The target is a thioredoxin domain-containing protein from Microbotryum: MPLVFPSFSVQSPDQVLSQVPEATSSASPFFLTFFASIDPNTGESWCIDCRKAQPVIDQHVPEANSALVFVGDRSEWKSSPLREAFGISRIPTIVKLTSKPSATSVSDSTSSHLVESDILDQAKLKKFLNLE

The starting design is a 77-residue minibinder: NFLRERIRRFREFLREMRRQYRIYKRYEREYRRRVQRDPSEDDARILRRIRAMLRQMALEYRVYRRRLRRLIRAARQ

Backbone model:
């Protein structure tokens, strides 16, 4: 038996990409919300910034054109392949996609990011989500 | 189409989560038996890790299931 049991609730880059519709475009963007996984001892995300952002994300980020992605515990996040695959280094981060990326990369030309405290700024968030 | 395909893929992901949960429940039963038969701190630590992971998976599964329900509801409108 291995001593470490990785969480299978954490999606791989390929699993995340599979949720992005082929028709994703500038006119019909798709949003990926990267979020610290739930601490089994507290029942809440292990990251305080994620806990602060959760009500705002829940209120404004529609399920129809977004996916929520848990990134694992602190140890899993440090070495996560999601960092390179989606160009993320901080959580929470919302990634806006204007095309479905290849399985090997997300380019700066087809994605943009809204991170941490910027998510709490409702004017920035609504503009980023095309809700104004 | 777009929402239907998303719902289909999301259901597949949740099925895989359930499959993995059942595998790790089997590991939990095995390690519970090992600890009962021949107590050791190493086996007890592994059992606690399995239990923590199972609880995390259950909590996150509920979050994903709620999102799937909302997505299905949105697709009907």
């Amino acid at each position: 038996m291995p001593l470490v049991f990785p969480s299978f609730s954490v999606q791989s880059p390929d699993q995340v990409l599979s949720q992005v519709p082929e028709a994703t475009s500038s006119a019909s963007p798709f949003f990926l919300t990267f979020f610290a996984s739930i601490d089994p001892n507290t029942g809440e995300s292990w990251c305080i910034d994620c806990r602060k952002a959760q009500p705002v994300i829940d209120q404004h980020v529609p399920e129809a054109n977004s996916a929520l992605v848990f990134v694992g515990d602190r140890s899993e996040w440090k070495s996560s392949p999601l960092r390179e695959a989606f160009g993320i280094s901080r959580i929470p981060t919302i990634v806006k996609l204007t095309s479905k990326p290849s399985a090997t990369s997300v380019s700066d030309s087809t994605s943009s990011h809204l991170v941490e405290s910027d998510i709490l700024d409702q004017a920035k968030l609504k503009k980023f989500l095309n809700l104004e | 189409n777009f929402l239907r395909e998303r719902i289909r893929r999301f259901r597949e992901f949740l099925r895989e989560m359930r499959r993995q949960y059942r595998i790790y429940k089997r590991y939990e039963r095995e390690y519970r038996r090992r600890v009962q038969r021949d107590p050791s701190e190493d086996d007890a630590r592994i059992l606690r890790r399995i239990r923590a992971m199972l609880r995390q998976m259950a909590l996150e599964y509920r979050v994903y299931r709620r999102r799937l329900r909302r997505l299905i509801r949105a697709a009907r409108q």

Two binder helices lie across the site. The first runs past the target's P21, F30, F8 and F5, while the second meets its P40, I38, F70, L68 and E63. All structures and effects on binding here come from computation, not experiment. Each round mutates the binder and compares it with the baseline, the best design so far.

## Round 1: positions 50 and 71

Does I50→Y + L71→P improve binding? No, predicted binding is far worse. I50 rests against the target's F5 and L71 against its A64, but the variant cannot be placed reliably. Proline may disrupt the helix, or tyrosine may crowd F5.

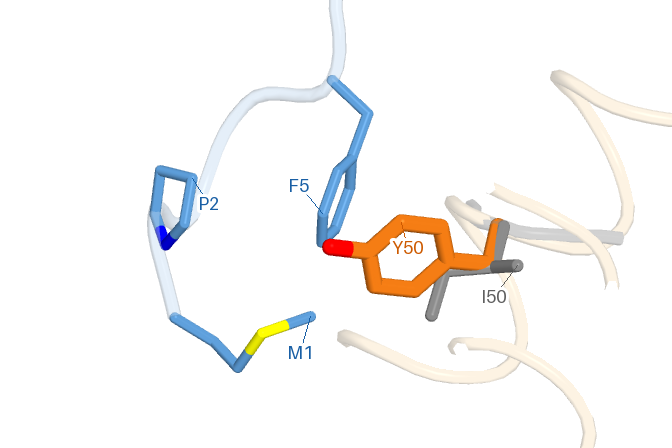
I50→Y, overlaid on the earlier pose near the target's M1, P2 and F5, with the old side chain gray, the new orange and target residues blue. The close-ups each come from a single predicted structure, whose polar contacts are dashed; the text counts only contacts that most of the models share.

## Round 2: positions 20 and 56

If Q20→D + Q56→R were made, would binding suffer? No, it is predicted to improve, and this becomes the baseline. Q56 touches only the target's P40; R56 also reaches S37 and forms salt bridges with D73 and E76. D20 merely grazes the target's F8, while the binder's E16 gains a hydrogen bond to Q15. Charge pairing is a plausible cause, though neither mutation is tested alone.

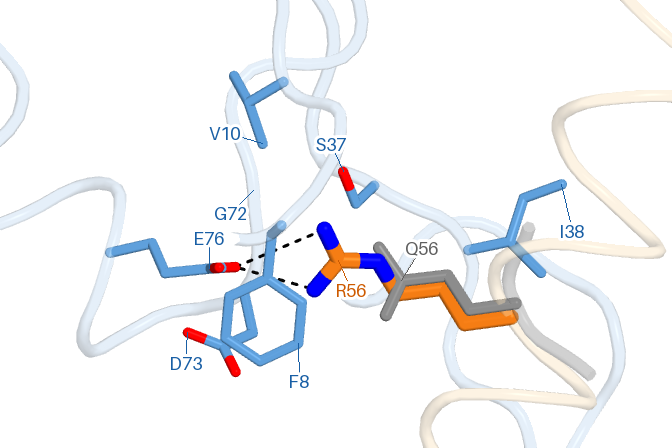
Q56→R beside the target's S37, D73 and E76.

## Round 3: positions 24 and 56

Does the Y24→L + R56→N variant bind more tightly than the baseline? No, far less tightly in the model. L24 keeps the target's F8 but loses F5 and a hydrogen bond to the P6 backbone. N56 hydrogen-bonds to the target's S9 and I38 backbone, yet gives up the salt bridges. Either loss could matter.

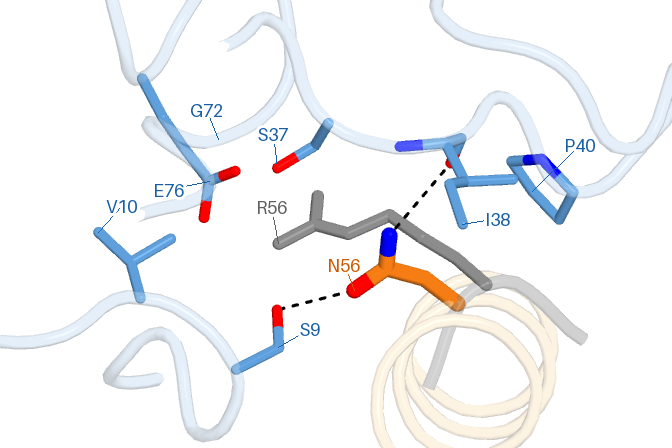
R56→N among the target's S9, I38 and E76.

## Round 4: positions 2 and 23

What happens when the binder carries F2→M + I23→Y? Predicted binding stays about level, so the baseline stands. Residue 2 shifts from the target's P21 to E22, and residue 23 makes no lasting contact either way. Both positions appear tolerant.

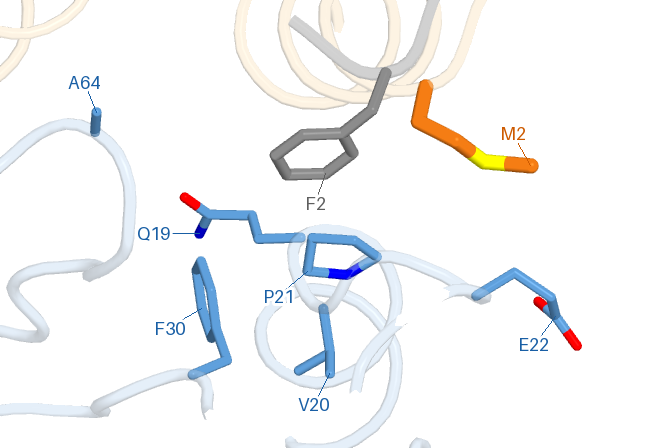
F2→M near the target's P21 and E22.

## Round 5: positions 55 and 60

Does R55→Y + E60→F improve binding? No, the prediction is far worse, with no dependable binding arrangement. In the baseline, R55 touches the target's P40, and E60 hydrogen-bonds to its S37 and I38 backbone. Phenylalanine cannot make those bonds, which may explain part of the decline.

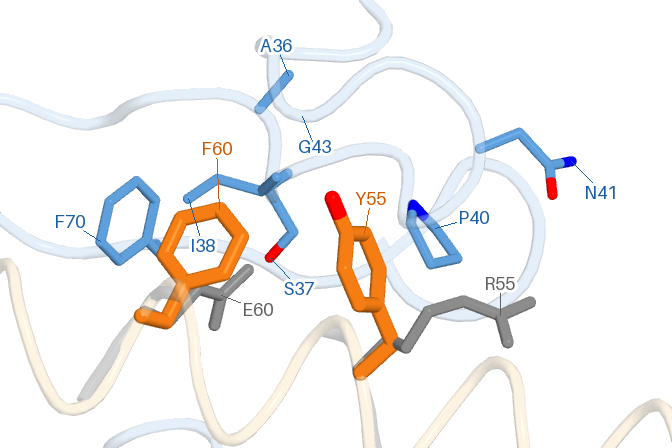
R55→Y + E60→F, overlaid on the earlier pose near the target's S37, I38 and P40.

## Round 6: positions 20 and 64

Would D20→E + Y64→F hurt binding? No, it is expected to hold steady, and the baseline stays. The longer E20 settles against the target's F8. F64 loses tyrosine's hydrogen bond to the target's F70 backbone but contacts both L68 and F70, suggesting that the hydroxyl is dispensable.

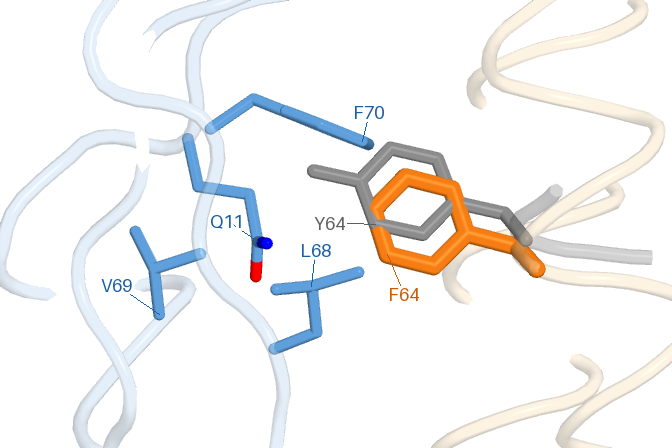
Y64→F beside the target's L68 and F70.

## Round 7: positions 56 and 70

Does R56→Q + R70→L give a tighter binder? No, modelled binding is far weaker. Q56 retains only the target's P40, losing D73 and E76. L70 still touches the target's E63 but cannot pair with its charge. Salt bridges vanish at both positions, so either may be responsible.

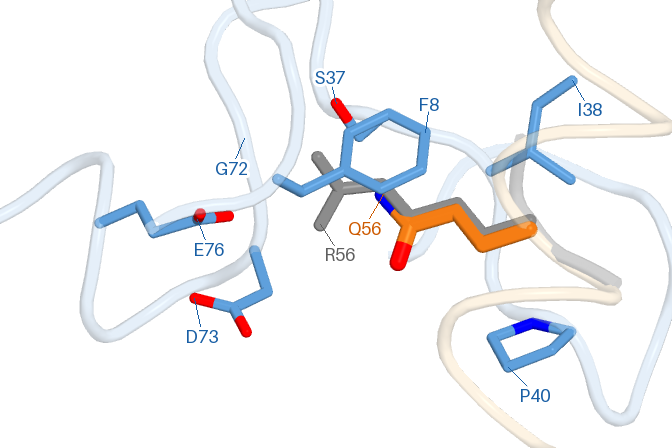
R56→Q near the target's P40, D73 and E76.

## Round 8: positions 20 and 56

What happens with D20→E + R56→H? Predicted binding deteriorates sharply, and the variant's placement is uncertain. Since E20 is tolerated in round 6, suspicion falls on histidine, which is shorter than arginine and mostly uncharged, a poor partner for the target's D73 and E76.

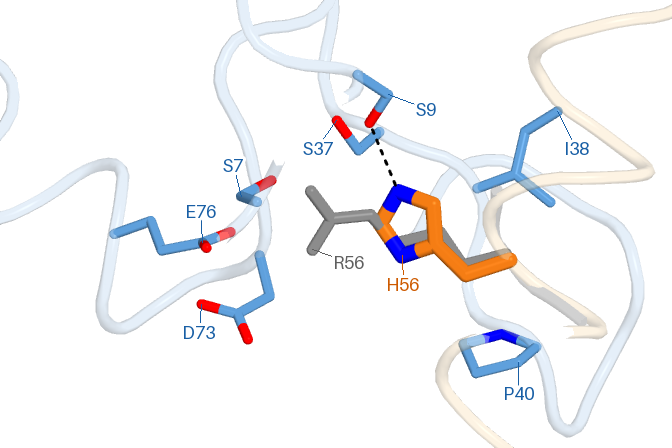
R56→H near the target's D73 and E76.

## Round 9: positions 2 and 13

Does F2→N + F13→M improve binding? No, the prediction is roughly neutral, leaving the baseline in place. N2 still meets the target's P21. M13 only brushes the target's Q11 and Q19, where F13 lies against S9 and Q11. Neither ring seems essential.

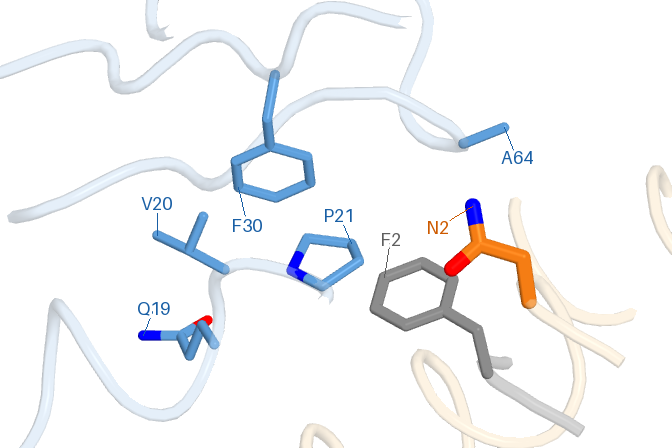
F2→N beside the target's P21.

## Round 10: positions 6 and 13

If R6→I + F13→Y were made, would binding suffer? Yes, heavily in the prediction, which finds no trustworthy complex. R6 lies against the target's F30 and hydrogen-bonds to the backbone of A64 and S66, bonds that an isoleucine side chain cannot make. That is the likelier cause, although tyrosine at 13 might also fit badly.

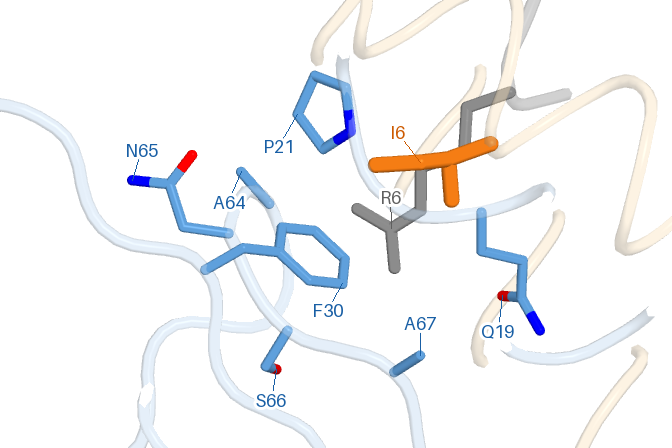
R6→I, overlaid on the earlier pose near the target's F30, A64 and S66.

## Round 11: positions 56 and 67

Does the R56→L + R67→M variant bind more tightly? No, it is predicted to bind far less tightly, with no clear position on the target. R56 pairs with the target's D73 and E76, and R67 with its E63. Hydrophobic replacements presumably leave those acids without these partners.

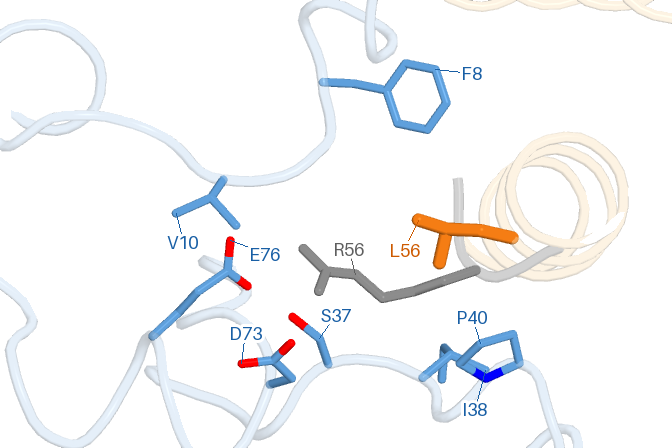
R56→L near the target's D73 and E76.

## Round 12: positions 67 and 70

What happens with R67→K + R70→S? Computed binding stays about level, and the baseline remains. K67 loses a hydrogen bond to the target's S66 but keeps the E63 salt bridge and L68 contact. S70 swaps its salt bridge for a hydrogen bond to E63. One positive charge here may suffice.

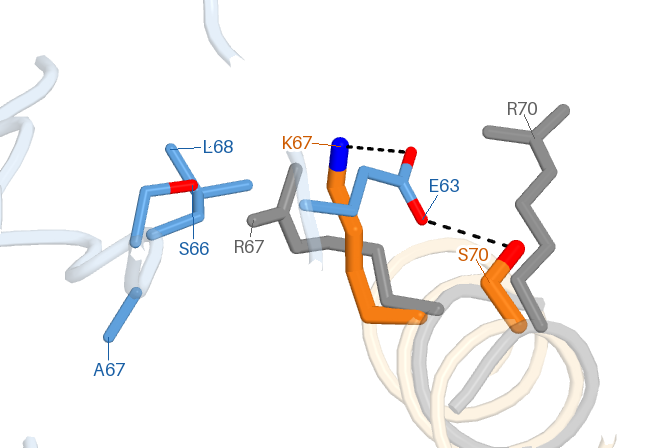
R67→K + R70→S around the target's E63, S66 and L68.

## Round 13: positions 24 and 56

Does Y24→V + R56→W improve binding? No, predicted binding is much worse, and no reliable complex emerges. Valine is probably too small to cover the target's F5 and F8 as Y24 does, and tryptophan offers no charge to D73 and E76.

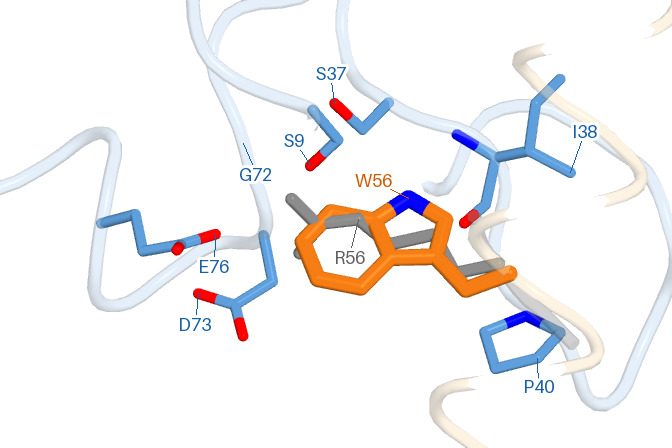
R56→W near the target's P40, D73 and E76.

## Round 14: positions 24 and 56

Would binding suffer with Y24→F + R56→W? Yes, greatly, according to the model. F24 touches the target's F5 and P6 but loses F8 and the backbone hydrogen bond. W56 spreads across the target's V10, S37, I38, P40, G72 and E76. Broad contact apparently cannot make up for the polar interactions lost at the two positions.

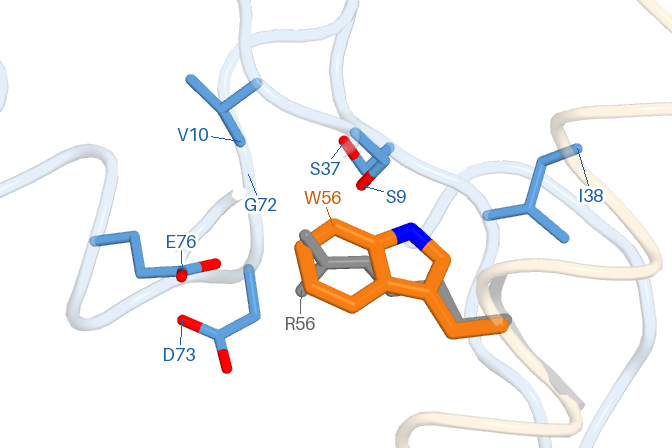
R56→W among the target's V10, I38, G72 and E76.

## Round 15: positions 60 and 71

Does E60→M + L71→I give tighter binding? No, computed binding is far weaker. I71 sits more closely against the target's E63 and A64. M60 keeps contact with the target's I38 and F70 but loses the hydrogen bonds to S37 and I38. As in round 5, glutamate's polar tip seems to matter.

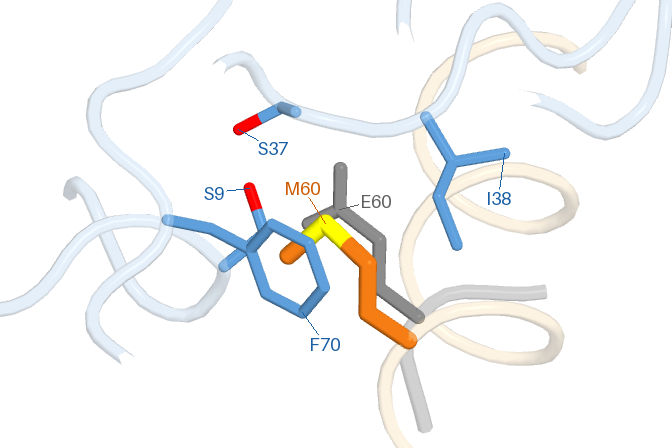
E60→M beside the target's S37, I38 and F70.

## Round 16: positions 52 and 64

What happens when the binder carries A52→L + Y64→L? Predicted binding improves, and this becomes the baseline. L52 offers a larger hydrophobic side chain to the target's P40. L64 trades the backbone hydrogen bond for contact with both L68 and F70, and the binder's F2 gains the target's A23 and F30. F64 touches the same pair in round 6 without benefit, so the gain could reflect leucine's shape, L52, or both.

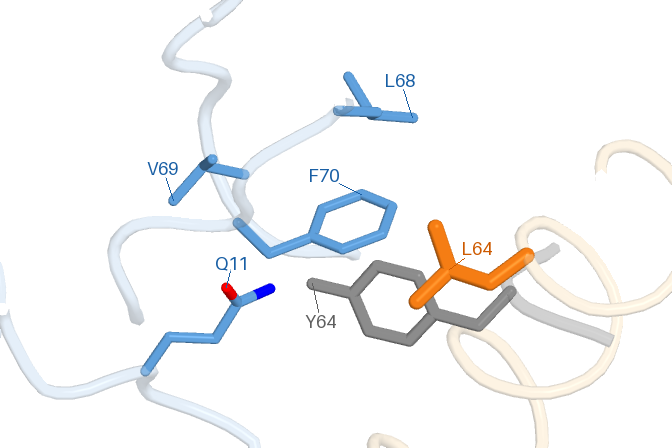
Y64→L beside the target's L68 and F70.

## What the target wants

The best design carries Q20→D + A52→L + Q56→R + Y64→L and is predicted to bind far better than the start: NFLRERIRRFREFLREMRRDYRIYKRYEREYRRRVQRDPSEDDARILRRIRLMLRRMALEYRVLRRRLRRLIRAARQ

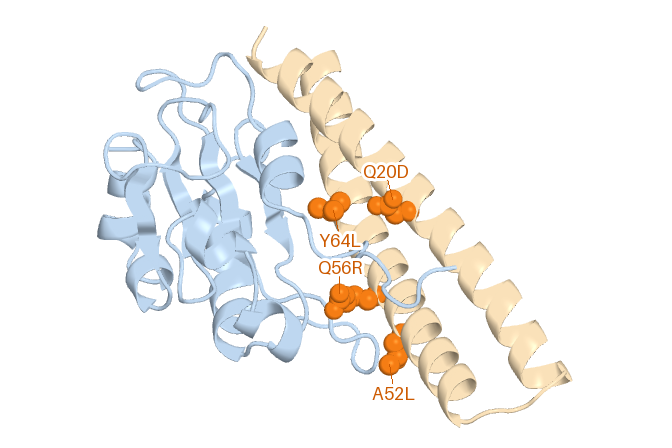
The final complex, target pale blue and binder pale orange, with side chains changed from the start as orange spheres.

Because mutations come in pairs, each position's role is an inference. The predictions favor arginine at binder position 56, facing the target's acidic D73 and E76; the final model retains the E76 salt bridge. They also favor side chains that hydrogen-bond to the target's backbone: R6 to S66, Y24 to P6 and E60 to I38. A positive residue at 67, arginine or lysine, suits the target's E63.

Hydrophobic contact appears best placed against the target's own nonpolar residues, with the binder's L52 on P40, L64 on L68 and F70, and Y24 and I50 on F5. Binder positions 2, 13, 23 and 70 accept some substitutions. The predictions argue against uncharged replacements for R56, hydrophobic replacements for R6 or E60, stripping Y24 of its hydroxyl or ring, and probably proline within a helix.